Q: A tryptophan on a helix, with leucines and glutamates nearby, marks this site on large ribosomal subunit protein uL22. The binder is a nanobody, numbered sequentially along its chain.

Target: MNGNQVVGRAVAKYLRISPKKVKPVLDLIRGKTVEEAKWTLTLLPKKKAANLILKTLKSAYDSYKQKASPDARPENEVVITLAKVDRGPILKRWRAAWRGRAVMIRRRLSHITIEVAEAERG

Starting nanobody: EVQLVESGGGLVQPGRSLTLSCAASGFPVSRIFIGWYRQAPGKQRELVAAILLGNTGYADSVKGRFTISRDNAKNSIYLQMNSLRPEDTALYYCAALLPGGGGTYWGQGTQVTVSS

Co-folded model of the target and the binder:
Amino acid sequence: MNGNQVVGRAVAKYLRISPKKVKPVLDLIRGKTVEEAKWTLTLLPKKKAANLILKTLKSAYDSYKQKASPDARPENEVVITLAKVDRGPILKRWRAAWRGRAVMIRRRLSHITIEVAEAERG
Amino acid sequence: EVQLVESGGGLVQPGRSLTLSCAASGFPVSRIFIGWYRQAPGKQRELVAAILLGNTGYADSVKGRFTISRDNAKNSIYLQMNSLRPEDTALYYCAALLPGGGGTYWGQGTQVTVSS
Repeated sequence: MNGNQVVGRAVAKYLRISPKKVKPVLDLIRGKTVEEAKWTLTLLPKKKAANLILKTLKSAYDSYKQKASPDARPENEVVITLAKVDRGPILKRWRAAWRGRAVMIRRRLSHITIEVAEAERG
Repeated sequence: EVQLVESGGGLVQPGRSLTLSCAASGFPVSRIFIGWYRQAPGKQRELVAAILLGNTGYADSVKGRFTISRDNAKNSIYLQMNSLRPEDTALYYCAALLPGGGGTYWGQGTQVTVSS
């Protein structure tokens, strides 16, 4: 860990999307530059997961810019160092079933964490 | 083994057209983010056009002039560059962004020079 490295961080909690749908998209962007990740997220057909992750990524980069100002690096020089999803609570819902019965639908919520930092000098 | 080979660069006059090709091996181009970057001398490398799962995107500076396409049978992508301008002069790279820990792979680049 570089002791002088500026880290931008954002957490989106209680998102109405399952971690199973989020994790593959995070895996696509982890280790990429912010620029590369934004293009990837914009082009993905799975718009719900991609848009939620994109919003979180923009917040993480904005966090980095505020901390690094006035020396903030552009998006092609800042990399995603952490991209994870944690399981949130279960949202329980009831819907009608046949024969006058109800069934419980369980929806796992998600917490997304993204951190970004300047690429290491080579 | 992943390899990307660019071709089709050259010297052209402003207003003319050029087609770049990128032949990929080691993975199917249909399943990954793949696109074109360019780097002019003294400038940062920039993403110009990309394709992922049939969706395309372009940098604002080239919208309406450049078109990316894909030929899955030849495992290749192309960049049709129309109405070329001197500011399009750069070394053009094909790049593939593999999922997860697969990394980013680059070709050697092909030079495009737009000059009178």

How do they fit together?

A: All structures and binding effects here are computed rather than measured. Binder F33, L47 and A50 surround the tryptophan, target W39. CDR2 covers target T40, L43, L44 and P45, while CDR3 reaches target D27, L28, K32 and E36. The framework adds hydrogen bonds to target N76 and E77.

Q: Round 1 is L52->H, in CDR2. What is its effect on binding?

A: Strongly negative, by prediction. Binder L52 rests against target T40, L43 and L44, and with histidine the nanobody has no reliable placement. A polar ring probably suits this largely hydrophobic patch poorly. The leucine stays.

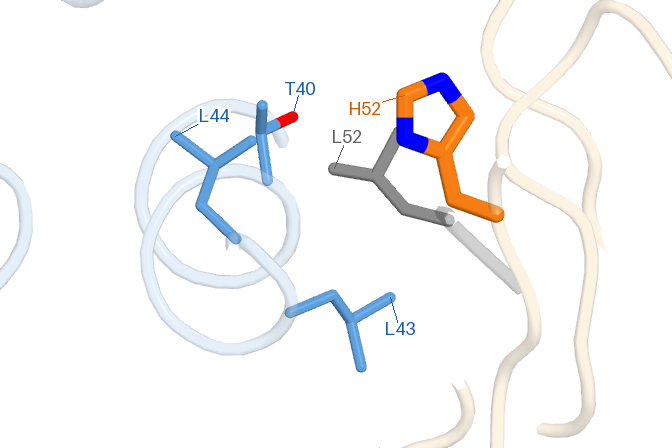
L52->H beside target T40, L43 and L44, with the old side chain gray, the new one orange and target residues blue. Throughout, dashed lines are the polar contacts of just the one model drawn; the description keeps to bonds found in a majority of the models.

Q: Does N55->G + Y58->W, both in CDR2, weaken or strengthen the grip?

A: It greatly weakens the predicted grip, so neither is kept. Binder N55 lies against target L43 and hydrogen-bonds to its backbone, while binder Y58 only grazes target W39. The variant cannot be placed with confidence. Losing the amide or adding a bulkier ring could each be responsible.

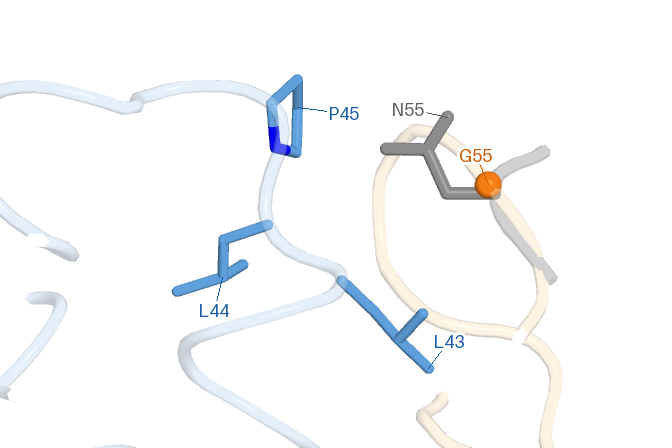
N55->G laid onto the earlier design's pose, with target L43, L44 and P45.

Q: Does T56->S + L98->D bind more poorly than the best design so far, or not?

A: No, predicted binding is comparable. In CDR2, either residue at 56 just brushes target L43. In CDR3, the backbone hydrogen bond from position 98 to target K32 disappears, as does the one from binder G100 to target D27. The contacts don't explain why this costs so little. The starting design stands.

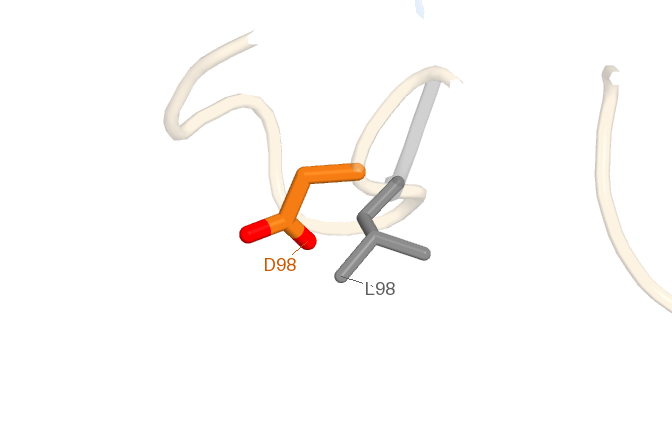
L98->D, with no target residue close enough to draw.

Q: Would L52->T + N55->L make a stronger or a weaker candidate?

A: Much weaker, the prediction suggests, and the pair is dropped. No dependable binding arrangement emerges. Threonine may be too short to cover the target leucines as binder L52 does, and leucine at 55 cannot make a side-chain hydrogen bond to target L43. Their separate costs are unknown.

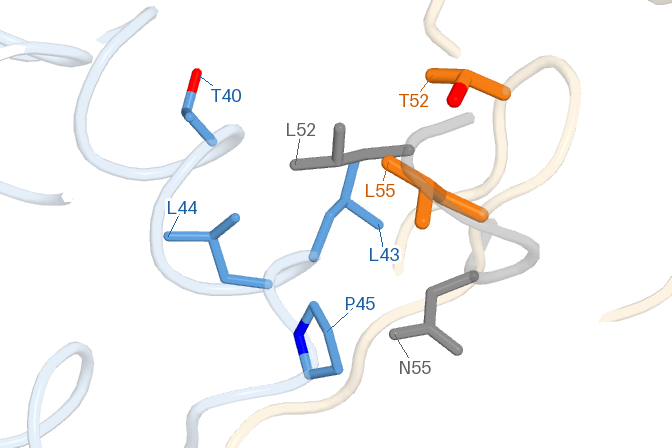
L52->T + N55->L near target T40, L43, L44 and P45.

Q: Is P99->W, in CDR3, predicted to give the better binder?

A: No, it is predicted comparable. Proline and tryptophan both lean on target L28, so the larger ring finds no new partner. Proline remains.

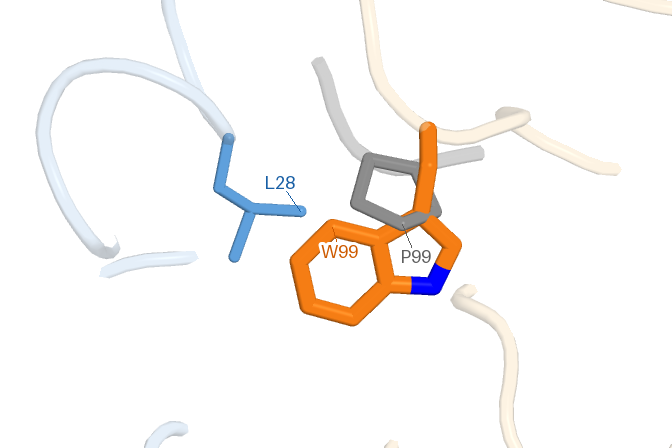
P99->W next to target L28.

Q: What effect does L52->I have in round 6?

A: A negative one, as modelled. Isoleucine is as hydrophobic as leucine, yet the fit against target T40, L43 and L44 gives way to an uncertain placement. It branches closer to the backbone, which suggests that shape matters here as well as greasiness. Binder L52 is retained.

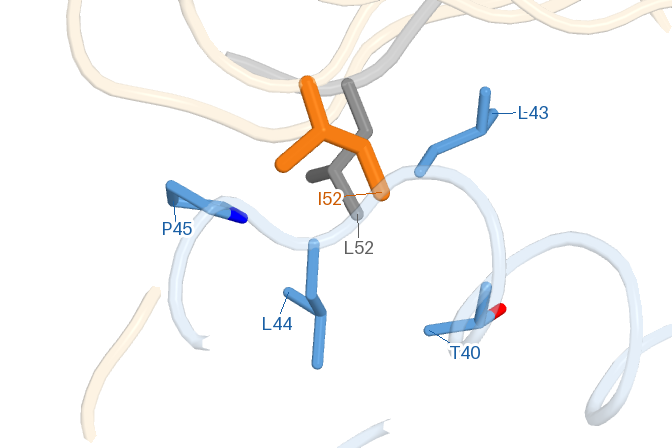
L52->I with target T40, L43, L44 and P45.

Q: Does N55->L + L97->N tighten or loosen the hold?

A: It loosens the predicted hold sharply and is set aside. Binder L97, in CDR3, normally lies against target K32 and E36, and binder N55 bonds to the backbone of target L43. The variant has no trustworthy pose. Both positions change polarity, and either could account for the loss.

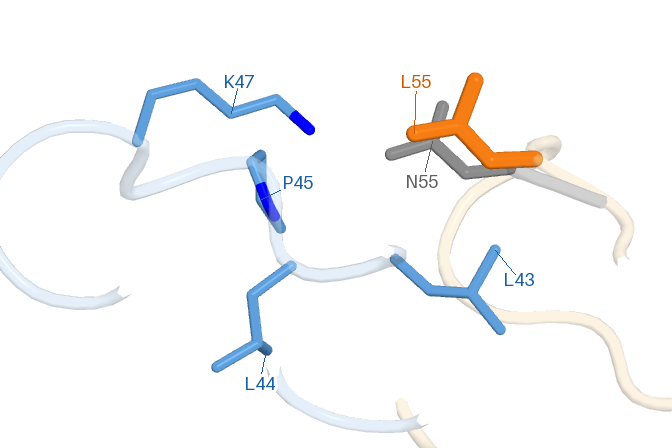
N55->L near target L43, L44, P45 and K47.

Q: Is binding with L98->F any poorer than in the best design so far, or is it as good or better?

A: It is predicted to be stronger, and this becomes the best design so far. Binder F98 makes the same backbone hydrogen bond to target K32 as leucine, so the contacts don't explain the gain. The ring might help shape CDR3, but that is conjecture.

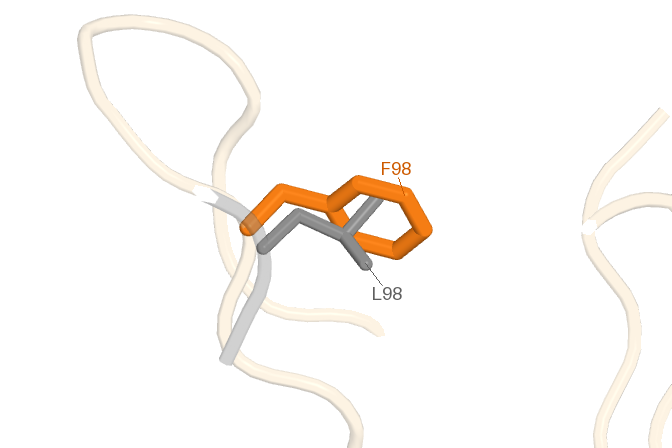
L98->F, with no target residue within drawing range.

Q: With F98 in place, would L97->R be a stronger or a weaker candidate?

A: Far weaker, it seems from the prediction. Leucine's contacts with target K32 and E36 are replaced by no convincing arrangement. Arginine could in principle pair with the glutamate, but it may be too long for the space or repelled by the lysine. Binder L97 stays.

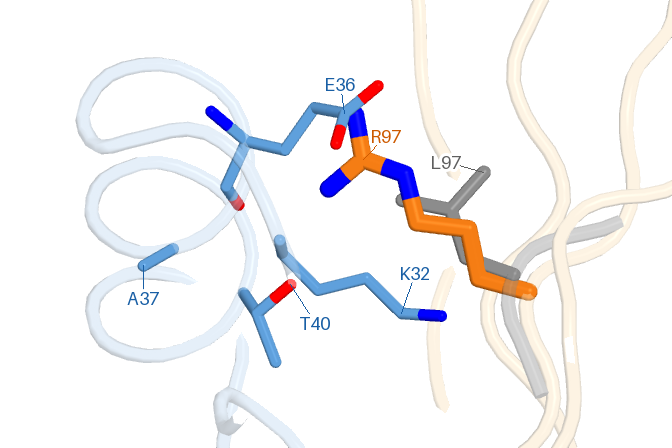
L97->R laid onto the earlier design's pose, with target K32, E36, A37 and T40.

Q: Is the P28->T variant of round 10 expected to bind better?

A: No, it is expected to bind about equally. This CDR1 position has no consistent contact with the target as either proline or threonine. The mutation is not carried forward.

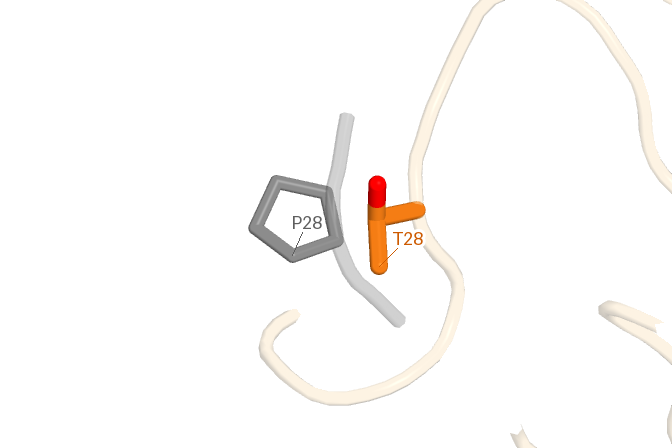
P28->T, with no target residue near enough to show.

Q: What does L53->M + N55->V, in CDR2, do to binding?

A: The computed effect is negative, so both are discarded. Methionine keeps leucine's contact with target P45. Valine still touches target L43 but loses the hydrogen bond to its backbone, and the bond from binder F98 to target K32 also goes. The missing amide is a plausible cause, though the pair doesn't isolate it.

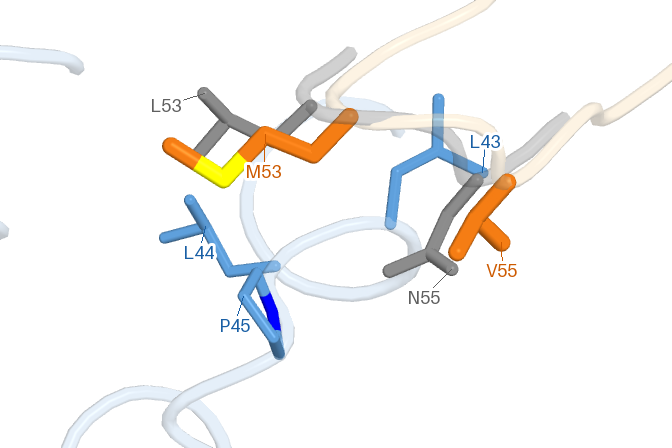
L53->M + N55->V beside target L43, L44 and P45.

Q: Does G57->K, also in CDR2, weaken or strengthen the grip?

A: It strengthens the predicted grip and joins F98 in the best design so far. Glycine hardly reaches target W39 and L43, whereas lysine lies against both and against target T42. Its long hydrocarbon stem probably covers surface that glycine leaves open. In the framework, binder L47 gains packing with target E35 and E36, and binder Q44 with target E77.

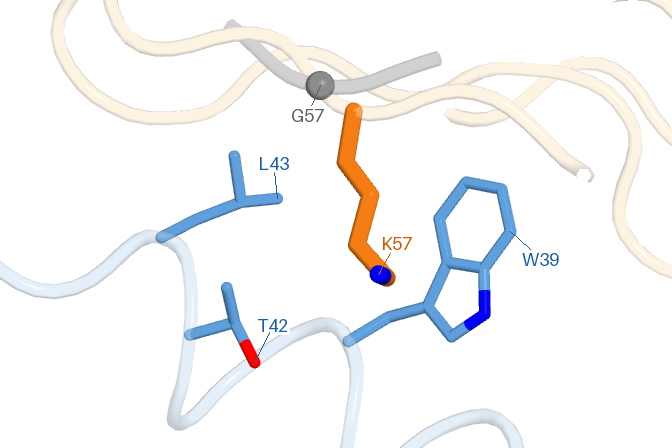
G57->K with target W39, T42 and L43.

Q: Does adding T56->V make binding poorer, or not?

A: No, modelled binding is comparable. Valine, like threonine, only skims target L43, so exchanging a hydroxyl for a methyl seems to matter little at this edge of CDR2. Threonine stays.

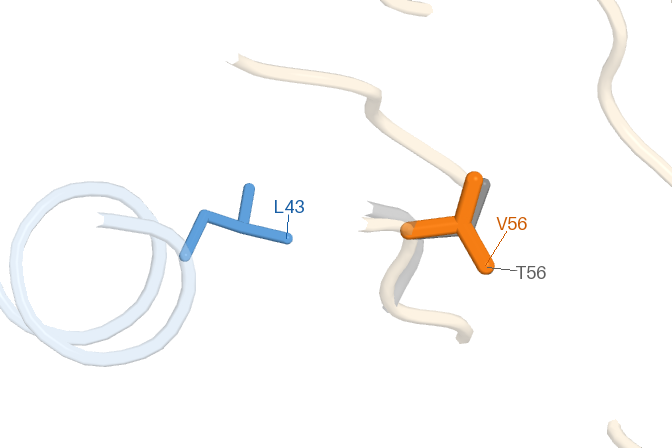
T56->V near target L43.

Q: Would Y58->I + G102->R be a stronger or a weaker candidate?

A: Stronger, by prediction, and both mutations enter the best design so far. Position 58 in CDR2 only grazes target W39 before and after, and position 102 in CDR3 has no lasting target contact either way. The contacts offer no explanation, and neither mutation can be credited alone.

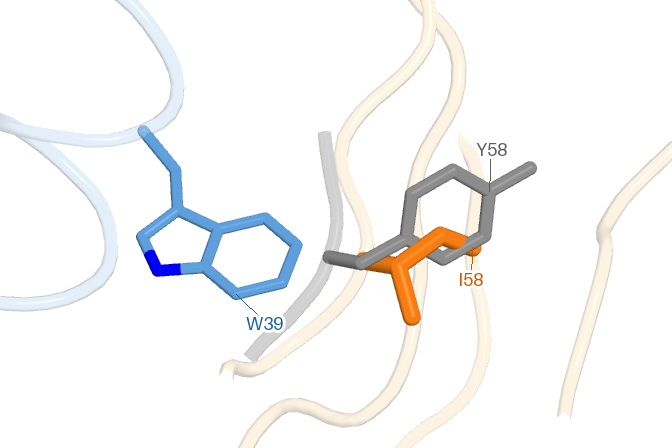
Y58->I beside target W39.

Q: Is T104->W, in CDR3, predicted to improve on that design?

A: No, it is predicted far worse, and threonine is kept. Binder T104 makes only glancing contact with target K32, yet tryptophan leaves the complex without a credible pose. The large ring may crowd the interface or distort the loop.

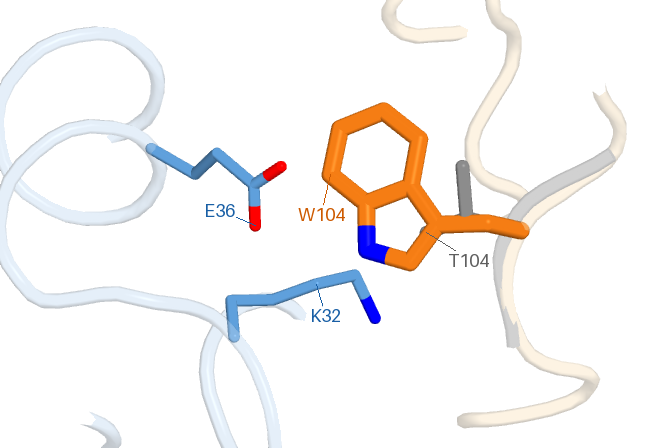
T104->W laid onto the earlier design's pose, with target K32 and E36.

Q: What is the effect of K57->G + L97->H?

A: Strongly negative in the prediction, so neither is adopted. Glycine gives up most of lysine's contact with target W39 and L43. Histidine still meets target E36 but no longer target K32. Binder Y37 also loses its packing against target E36, and binder L47 against target E35 and E36. Round 12 suggests that removing the lysine contributes, but histidine's share is unclear.

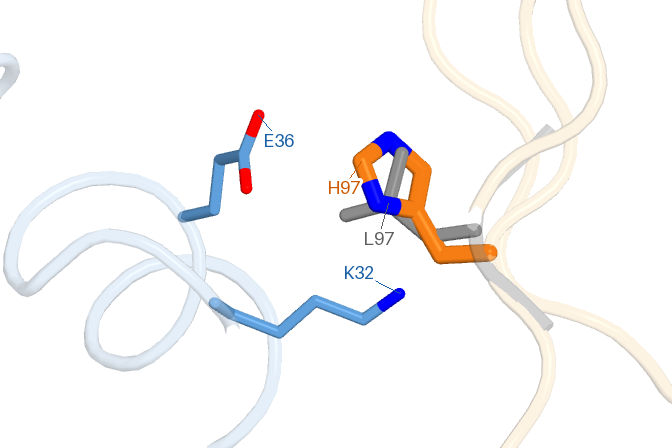
L97->H with target K32 and E36.

Q: Which design ranks best overall?

A: The one carrying G57->K + Y58->I + L98->F + G102->R. Its predicted binding is far better than the starting design's, and its modelled interface is moderately confident.

Its sequence: EVQLVESGGGLVQPGRSLTLSCAASGFPVSRIFIGWYRQAPGKQRELVAAILLGNTKIADSVKGRFTISRDNAKNSIYLQMNSLRPEDTALYYCAALFPGGRGTYWGQGTQVTVSS

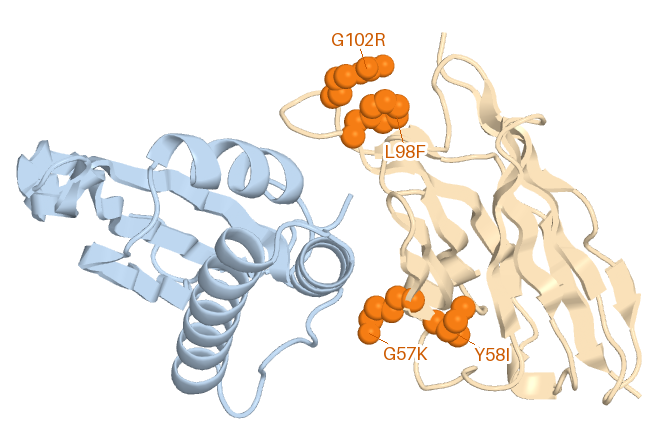
The whole final complex, with the target pale blue, the binder pale orange and side chains that differ from the start as orange spheres.

Q: What does this target want from a binder?

A: The predictions favor close, mostly nonpolar cover over target W39 and L43. Binder F33, L47, A50 and A59 gather around the tryptophan, though no round varies them, and lysine at 57 spans both target residues better than glycine. Position 52 favors leucine, even over isoleucine. Asparagine at 55 looks worth keeping for its bond to the target backbone, although it is only ever replaced alongside another mutation.

In CDR3, the predictions favor leucine at 97, against target K32 and E36, and phenylalanine at 98. Binder I58 and R102 are supported only as a pair, while the substitutions at binder 28, 56 and 99 make little difference. The changes to avoid are reshaping binder L52, putting arginine or probably other polar residues at 97, and placing a bulky tryptophan at 104.